The target is an (S)-ureidoglycine aminohydrolase cupin domain-containing protein from the Terrabacteria group, or possibly one domain of it.

Target sequence: MASMIRRNFDNPEETRPVSAGMGQVELVNLDSGPVGRATFLPGWKWSDHVKPIAKTDSCMVQHVGYTVSGRIKVVMDDGEEAEFGPGDFGIIPPGHDAWVLGDEPYVFIDWQGMADYAKPKE

The site is mostly loops, including Ala20 to Met22, Leu41 to Gly43, and Asp103. Strands contribute Gly23, Gln24 and Thr39, and a helix supplies Asp48 and His49. The binder was a 118-residue nanobody with three variable loops, CDR1 to CDR3, numbered here sequentially rather than by an antibody scheme.

Starting nanobody: QVQLVESGGGLVQAGGSLRLSCAASGFTGPILVMAWFRRAPGKEREFVAAISVSDGETFYTDSVKGRFTISRDHAKNTVSLQMNSLRPEDTAVYYCATSVKGSSKYYWGQGTRVTVSA

Predicted starting complex, target first:
Amino acid sequence: MASMIRRNFDNPEETRPVSAGMGQVELVNLDSGPVGRATFLPGWKWSDHVKPIAKTDSCMVQHVGYTVSGRIKVVMDDGEEAEFGPGDFGIIPPGHDAWVLGDEPYVFIDWQGMADYAKPKE
Amino acid sequence: QVQLVESGGGLVQAGGSLRLSCAASGFTGPILVMAWFRRAPGKEREFVAAISVSDGETFYTDSVKGRFTISRDHAKNTVSLQMNSLRPEDTAVYYCATSVKGSSKYYWGQGTRVTVSA
Repeated sequence: MASMIRRNFDNPEETRPVSAGMGQVELVNLDSGPVGRATFLPGWKWSDHVKPIAKTDSCMVQHVGYTVSGRIKVVMDDGEEAEFGPGDFGIIPPGHDAWVLGDEPYVFIDWQGMADYAKPKE
Repeated sequence: QVQLVESGGGLVQAGGSLRLSCAASGFTGPILVMAWFRRAPGKEREFVAAISVSDGETFYTDSVKGRFTISRDHAKNTVSLQMNSLRPEDTAVYYCATSVKGSSKYYWGQGTRVTVSA
């Protein structure tokens, strides 16, 4: 018999720090798949903080999610740019760099791509 | 209570140098990152530099790379910003910031003013 599932990011099943205190990803598992909450501090930039771990030229993870607070700039490998802010749903395809704008943390809920995000290769 | 106290700001001519310092105290958990931000007149506060406490790795905004150096005195919970080859566009109030384990935000200092004249 199917049951309701309730999870809360205050009690995540995994918390994965990002580059020694510049942010974190908190994960919960639903029967439909994992969901992450990413919190990135001002000064965070993927090419500075994640690239050394991922060891790829750009982020190759597709994100499908919702911006809770803060703002982020995304630049695709082909030069397309966008800013995401509170209330924005979006898909960010593989092949991008990104950085937090302003002086408030960027908080993002991601239904895709966070299960292995910022895990060390090897 | 958390306190961040900046010092070292002042007036300097273009091409000159200044060293900013920030002392951090009153934290209830480990400091994870110490950082500098700045706010130029009429602009939003922007990231300048950060240093990770655990491994000493440093990060800089592109406009200051090669000119500014962030460093930390491990024993005293102080962070410094050596600013060389200063330009008029570096004129701003400079803020010290820290992140602490268990918090999802920066704690901020009061700021120290840097003015770079032509």

All structures and binding effects below were computed, and none has been tested experimentally. Each mutant was made from, and compared with, the best design so far, called the baseline.

## Mutant 1: positions 32, 33 and 59

With leucine 32 to tryptophan, valine 33 to isoleucine and phenylalanine 59 to lysine, predicted association with the target deteriorated sharply. In CDR1, Leu32 had rested on the target's Gly21, and Val33 on Gly21 and Met22. In CDR2, Phe59 had lain against the target's Asp48 and His49. The mutant could not be placed reliably, so no single mutation can be blamed.

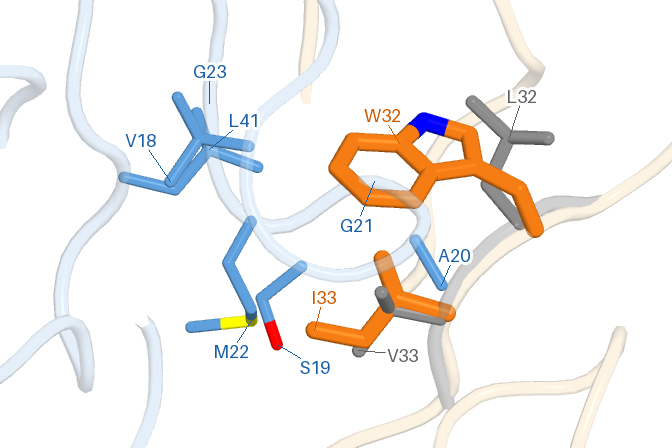
Valine 33 to isoleucine and leucine 32 to tryptophan, overlaid on the baseline pose, with old side chains gray, new ones orange and target residues, including Gly21 and Met22, blue. The close-ups each come from a single predicted structure, whose polar contacts are dashed; the text counts only contacts that most of the models share.

## Mutant 2: positions 52 and 99

The form carrying serine 52 to leucine and serine 99 to arginine was predicted to grip the target about as tightly as the baseline. Both serines had only grazed the surface. Leu52 now met the target's Met22, while Arg99 lay against its Gly21 and Leu41 and hydrogen-bonded to the Gly21 backbone. These extra contacts brought no clear benefit, and neither mutation was kept.

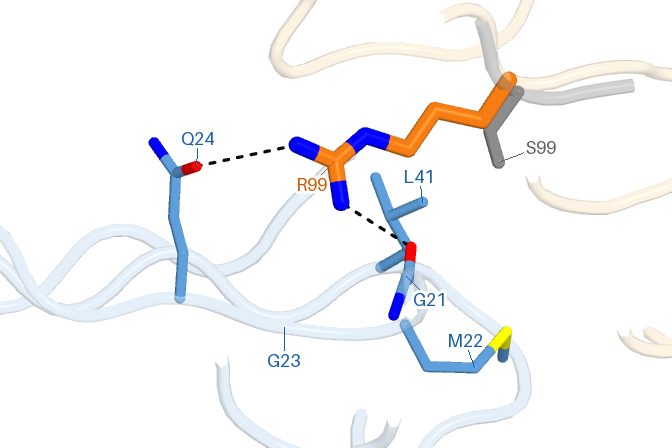
Serine 99 to arginine, beside target Gly21 and Leu41.

## Mutant 3: positions 104 and 106

Serine 104 to tyrosine with tyrosine 106 to leucine was a predicted regression from the baseline. In CDR3, Tyr104 replaced a glancing contact with packing across the target's Gly23, Gln24, Thr39 and Leu41, plus a hydrogen bond to the Gly23 backbone. Leu106 stayed on target Leu41 and Pro42 but lacked the tyrosine's hydrogen bond to the Pro42 backbone. The binder's Leu32, Val33 and Arg45 also lost packing, and the losses apparently outweighed the gains.

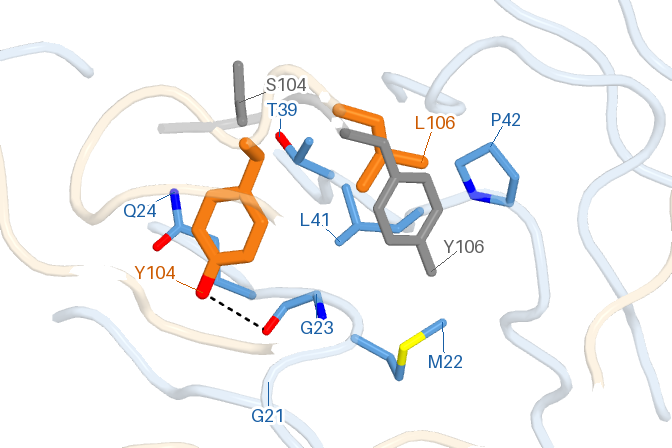
Serine 104 to tyrosine and tyrosine 106 to leucine, with target Gly23, Gln24, Thr39, Leu41 and Pro42.

## Mutant 4: positions 54 and 59

Combining serine 54 to tyrosine with phenylalanine 59 to histidine gave a large loss in computed affinity. Ser54 had only brushed the target's Ala20, whereas Phe59 had covered its Asp48 and His49. No dependable pose emerged, leaving added bulk at 54 and a more polar ring at 59 both possible causes.

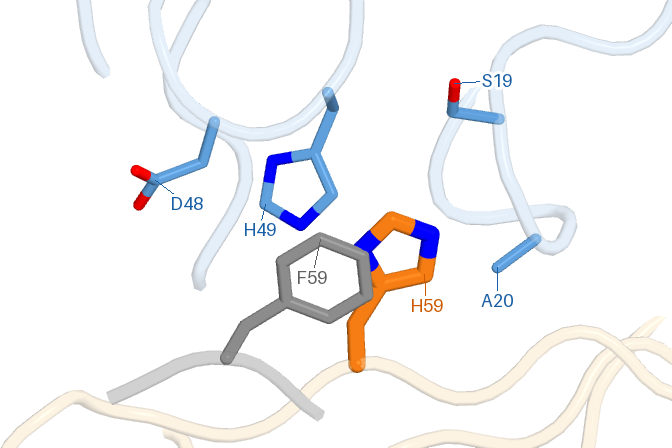
Phenylalanine 59 to histidine, near target Asp48 and His49.

## Mutant 5: position 99

Serine 99 to aspartate greatly weakened modeled binding. The serine had sat just within reach of the target's Gly21 and Leu41. The mutant had no reliable pose, but a plausible explanation is that a negative charge fits poorly beside backbone oxygens and a hydrophobic side chain.

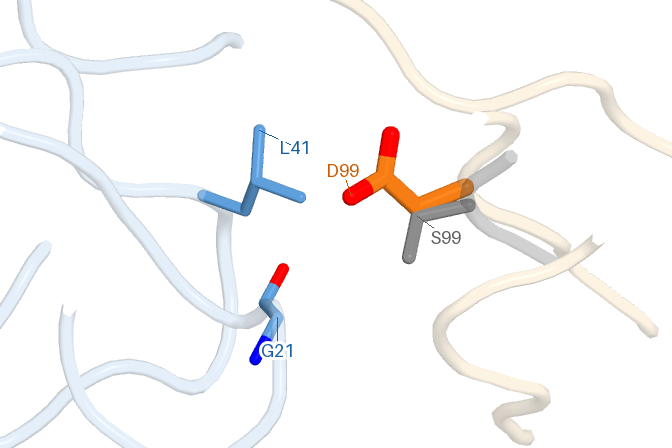
Serine 99 to aspartate, with target Gly21 and Leu41.

## Mutant 6: positions 59 and 105

For phenylalanine 59 to tyrosine with lysine 105 to arginine, the predicted verdict was improved binding. Tyr59 kept an aromatic ring on the target's Asp48 and His49, and Arg105, like the lysine, only skimmed its Leu41 and Pro105. These unchanged contacts do not explain the gain. Both mutations entered the baseline.

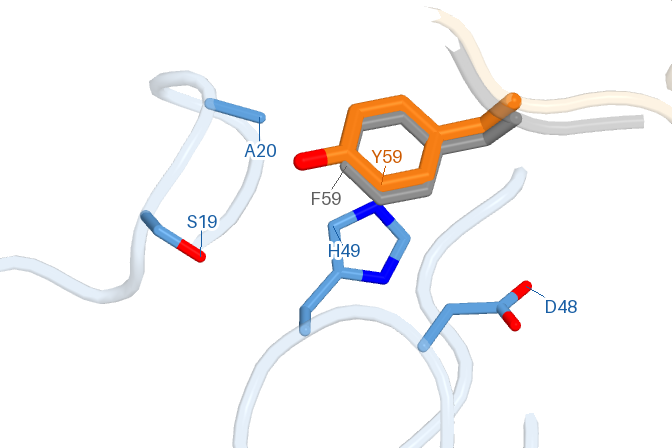
Phenylalanine 59 to tyrosine, beside target Asp48 and His49.

## Mutant 7: position 106

With tyrosine 106 to leucine alone, modeled association deteriorated severely. Tyr106 had lain on the target's Leu41 and Pro42 and hydrogen-bonded to the Pro42 backbone, and without it the binder could not be positioned with confidence. Leucine has neither ring nor hydroxyl, which suggests that hydrophobicity alone is not enough here.

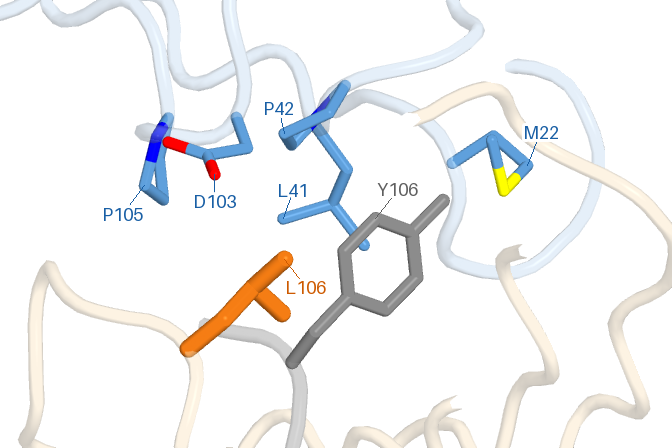
Tyrosine 106 to leucine, near target Met22, Leu41 and Pro42.

## Mutant 8: position 105

The arginine 105 to glycine form was predicted to grip the target more tightly, and it became the baseline. Either residue made only marginal contact with the target's Leu41 and Pro105, but elsewhere the binder's Ser52 gained a hydrogen bond to the backbone of target Ala20. The benefit may have been indirect, perhaps because glycine let CDR3 settle differently.

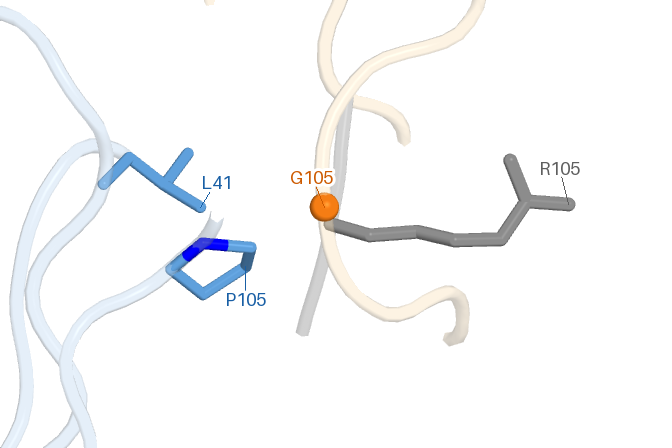
Arginine 105 to glycine, with target Leu41 and Pro105.

## Mutant 9: positions 33, 59 and 105

Valine 33 to threonine, tyrosine 59 to phenylalanine and glycine 105 to aspartate together were a large predicted step back. Thr33 kept the target's Met22 and hydrogen-bonded to its Ala20 backbone, but lost Gly21. Phe59 held the same helix contacts, and Asp105 pressed against target Pro105.

Elsewhere, the binder's Arg39 gained a salt bridge to target Asp103, while its Ala50 left target Met22 and its Ser52 lost the bond to Ala20. New polar contacts may have been a poor trade for close packing.

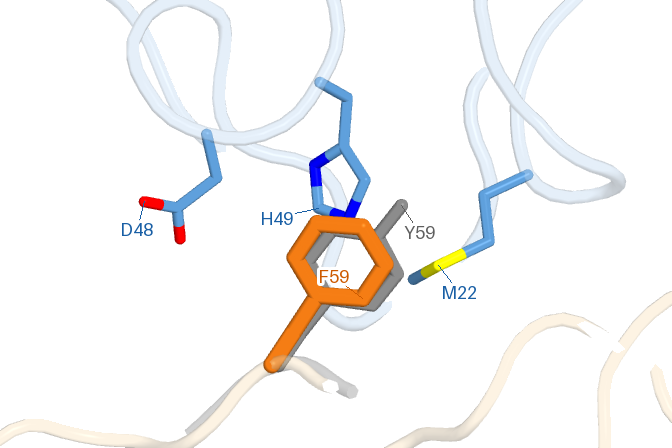
Tyrosine 59 to phenylalanine, near target Met22, Asp48 and His49.

## Mutant 10: positions 32 and 33

The mutant with leucine 32 to serine and valine 33 to tyrosine showed a steep loss in predicted affinity. Two aliphatic side chains on the target's Gly21 and Met22 gave way to a small polar group and a bulky ring. That may have spoiled the fit against this loop, though there was no trustworthy pose to inspect.

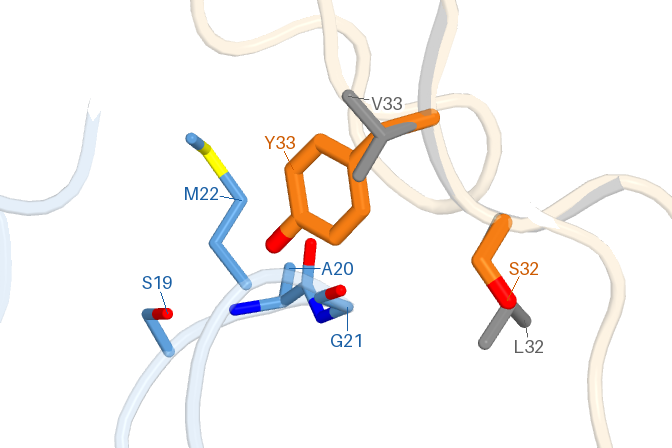
Valine 33 to tyrosine and leucine 32 to serine, overlaid on the baseline pose beside target Ala20, Gly21 and Met22.

## Mutant 11: positions 33 and 57

Valine 33 to threonine with glutamate 57 to lysine greatly weakened predicted binding. Glu57 had made no consistent contact, while Val33 had touched the target's Gly21 and Met22. Threonine resembles valine in shape, so its polarity is a suspect, but the pose was uncertain and the charge reversal at 57 could also have mattered.

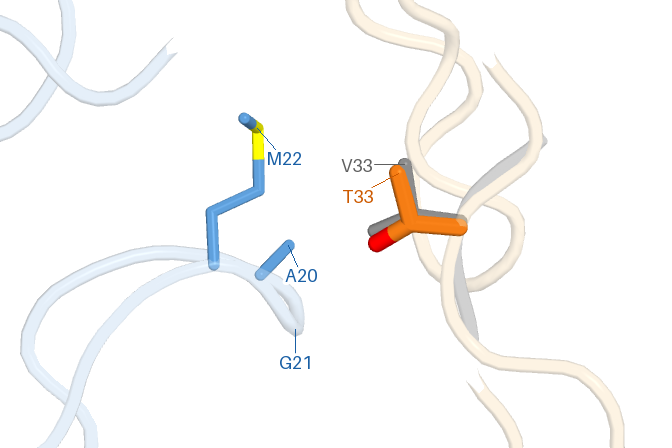
Valine 33 to threonine, overlaid on the baseline pose with target Ala20, Gly21 and Met22.

## Mutant 12: position 33

The computed verdict on valine 33 to leucine was worse binding. Leu33 retained the target's Met22 but lost Gly21. The binder's Phe47 gained contact with Met22 as its Ala50 lost it, and the links from binder Glu44 to target Arg71 and binder Ser52 to target Ala20 disappeared. Since leucine is also hydrophobic, valine's compact shape probably mattered.

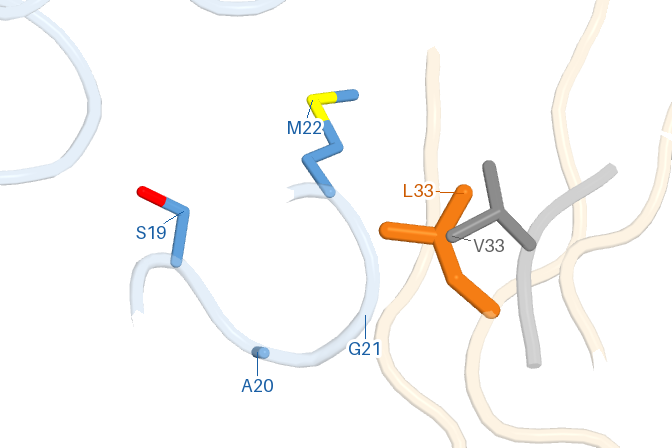
Valine 33 to leucine, beside target Gly21 and Met22.

## Mutant 13: positions 29, 59 and 104

With glycine 29 to serine, tyrosine 59 to phenylalanine and serine 104 to leucine, predicted association improved. Where Ser104 had made no lasting contact, Leu104 nestled against the target's Gly21, Met22, Gly23, Gln24, Thr39 and Leu41. Position 29 stayed out of the interface, and Phe59 kept the helix contacts.

Covering that partly hydrophobic patch is the likeliest source of the gain, although the leucine was not tested alone. The binder's Ala50 and Ser52 lost their contacts, so those appear dispensable. All three mutations were carried forward.

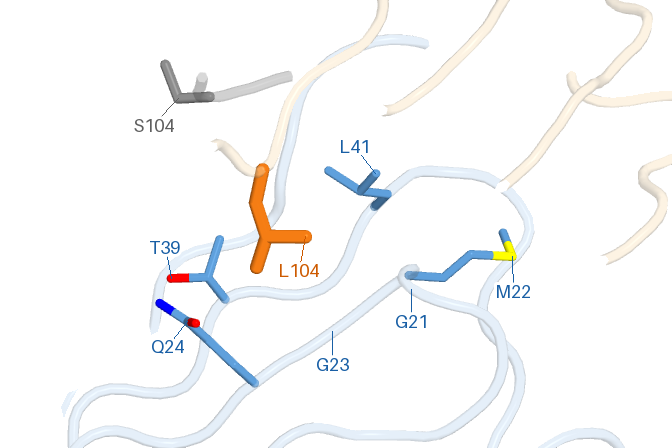
Serine 104 to leucine, with target Gly21 through Gln24, Thr39 and Leu41.

## Mutant 14: positions 99, 104 and 106

The form with serine 99 to glycine, leucine 104 to proline and tyrosine 106 to alanine was predicted to grip far less tightly. In the baseline, Ser99 now hydrogen-bonded to the target's Gly21 backbone, and Leu104 and Tyr106 both leaned on its Leu41. Replacing all three probably stripped CDR3 of much of its binding surface, and no convincing pose remained.

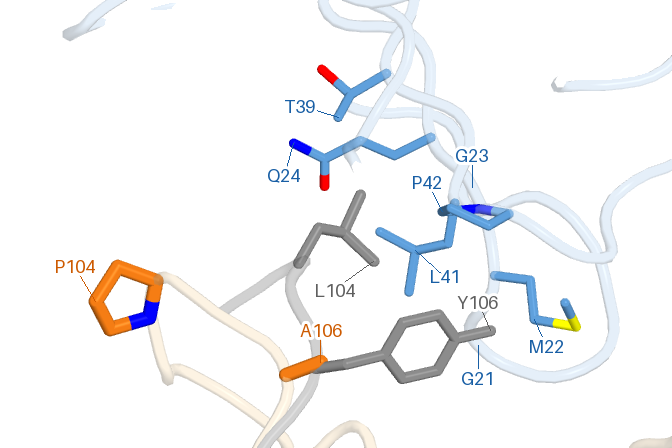
Leucine 104 to proline and tyrosine 106 to alanine, overlaid on the baseline pose near target Met22, Thr39, Leu41 and Pro42.

## Mutant 15: positions 32 and 106

Leucine 32 to tyrosine with tyrosine 106 to proline was a major regression in modeled binding. Leu32 had contacted the target's Gly21, and Tyr106 its Leu41 and Pro42. Proline removes the aromatic ring and constrains the backbone, but with the mutant's placement unresolved, its effect cannot be separated from the change at 32.

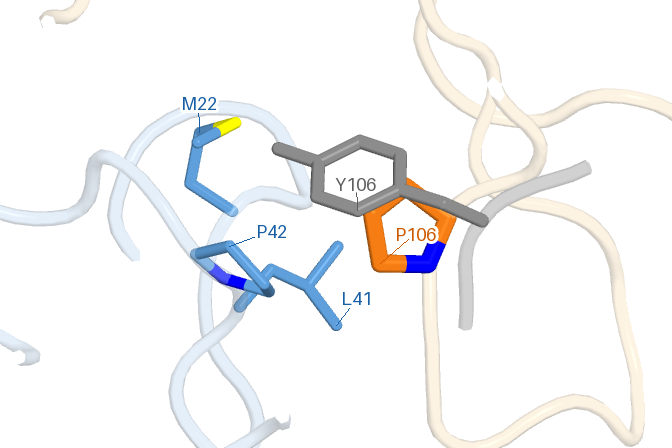
Tyrosine 106 to proline, with target Met22, Leu41 and Pro42.

## Mutant 16: positions 32 and 106

Pairing leucine 32 to asparagine with tyrosine 106 to tryptophan brought a large drop in expected affinity. Asn32 scarcely reached the target's Gly21. Trp106 kept the hydrogen bond to target Pro42 and the contact with Leu41, but traded packing on Pro42 for Met22. The binder's Phe37 and Phe47 gained contacts, while its Val33, Glu44 and Arg45 lost some. Preserving the hydrogen bond was evidently not sufficient.

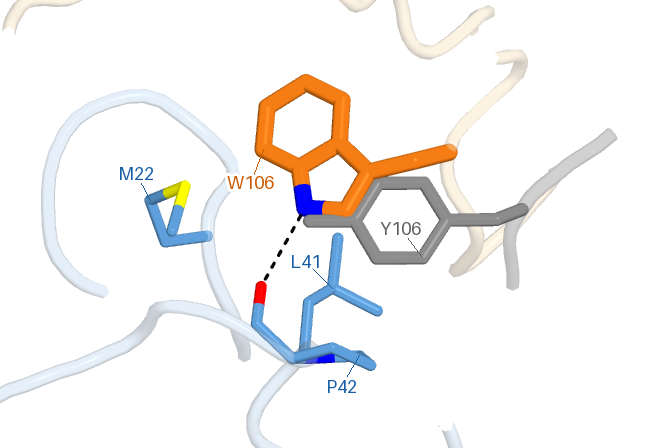
Tyrosine 106 to tryptophan, beside target Met22, Leu41 and Pro42.

## Mutant 17: positions 33 and 106

Valine 33 to tyrosine with tyrosine 106 to leucine severely weakened computed binding. The pose shifted, and Tyr33 took over the old role of Tyr106, lying on the target's Leu41 and Pro42 and bonding to the Pro42 backbone. Leu106 sat on target Pro42 and Pro105. Despite other new contacts, the binder's Glu44 salt bridge and Ser99 hydrogen bond broke, suggesting that supplying the tyrosine from CDR1 pulled the interface out of register.

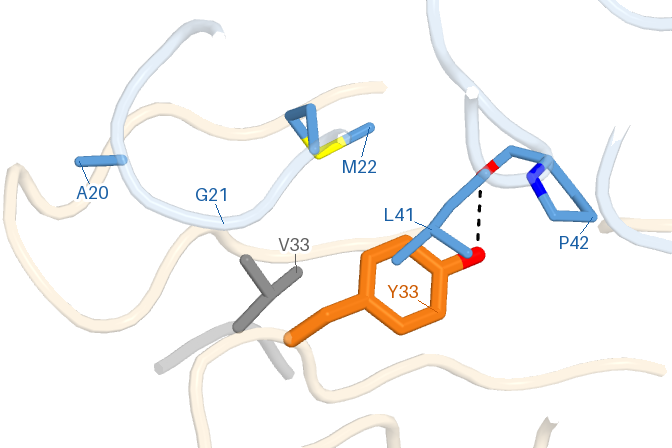
Valine 33 to tyrosine, with target Met22, Leu41 and Pro42.

## Mutant 18: positions 33 and 106

For valine 33 to serine with tyrosine 106 to leucine, the predicted verdict was much worse binding. The mutations replaced residues that had held the target's Met22 and Pro42 loops, and no reliable pose was found. Leucine at 106 had been very costly alone in mutant 7, so the serine's share is unclear.

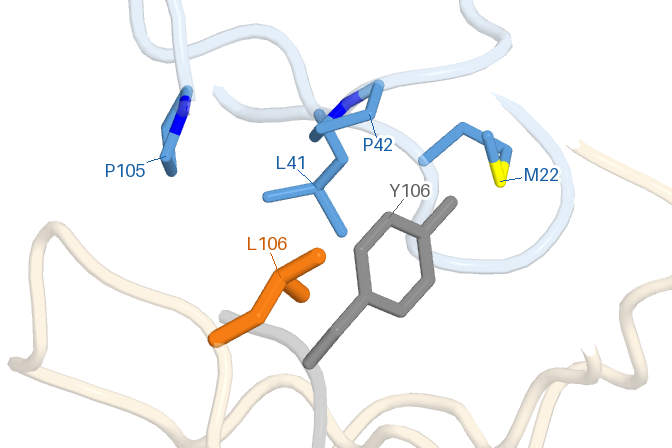
Tyrosine 106 to leucine, near target Leu41, Pro42 and Pro105.

## Mutant 19: positions 52, 59 and 105

With serine 52 to leucine, phenylalanine 59 to aspartate and glycine 105 to alanine, predicted association deteriorated. Leu52 gained contact with the target's Met22, Ala105 remained peripheral, and the binder's Ser99 lost its hydrogen bond. Asp59 touched and hydrogen-bonded to target His49, but put a negative charge near Asp48, where the ring had rested. Repulsion plausibly contributed, and the baseline stood.

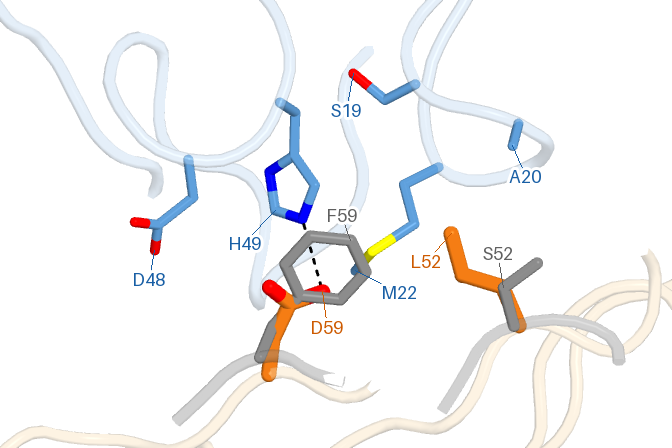
Phenylalanine 59 to aspartate and serine 52 to leucine, with target Met22, Asp48 and His49.

## What the predictions favor

Mutant 13 was the best design overall, with predicted binding far better than the start. Its net changes were glycine 29 to serine, serine 104 to leucine and lysine 105 to glycine.

Final nanobody: QVQLVESGGGLVQAGGSLRLSCAASGFTSPILVMAWFRRAPGKEREFVAAISVSDGETFYTDSVKGRFTISRDHAKNTVSLQMNSLRPEDTAVYYCATSVKGSLGYYWGQGTRVTVSA

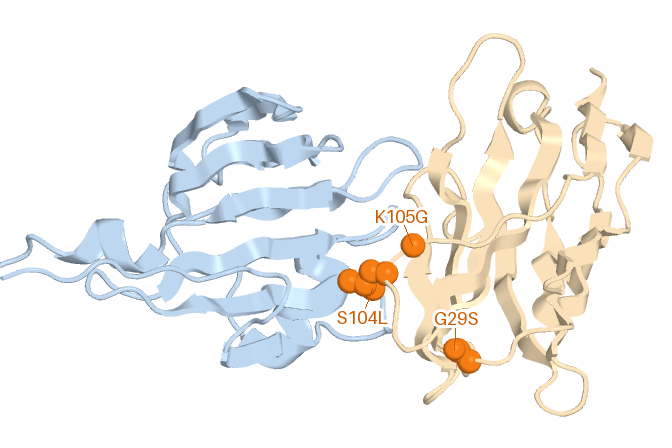
The final complex, with the target pale blue, the binder pale orange and side chains that differ from the start as orange spheres.

The predictions favor a binder that fits closely around the target's Gly21, Met22, Leu41 and Pro42. In CDR1, that means a compact valine at 33 and probably leucine at 32, which was never changed alone. In CDR3, it means leucine at 104 to cover the patch between loops and strands, glycine at 105, and tyrosine at 106 for both packing and a hydrogen bond to the target's backbone. Serine suffices at 99.

Around that center, the models favor phenylalanine or tyrosine at 59 against the target's helix. The framework also takes part, with Phe37, Phe47 and Trp108 providing packing, and Glu44 and Arg45 forming salt bridges to target Arg71 and Asp103.

The predictions argue against aspartate at 99 and, less certainly, at 59, against larger or more polar residues at 33, and against replacing the binder's Tyr106. They favor adding contact where it leaves the fit of Val33 and Tyr106 intact.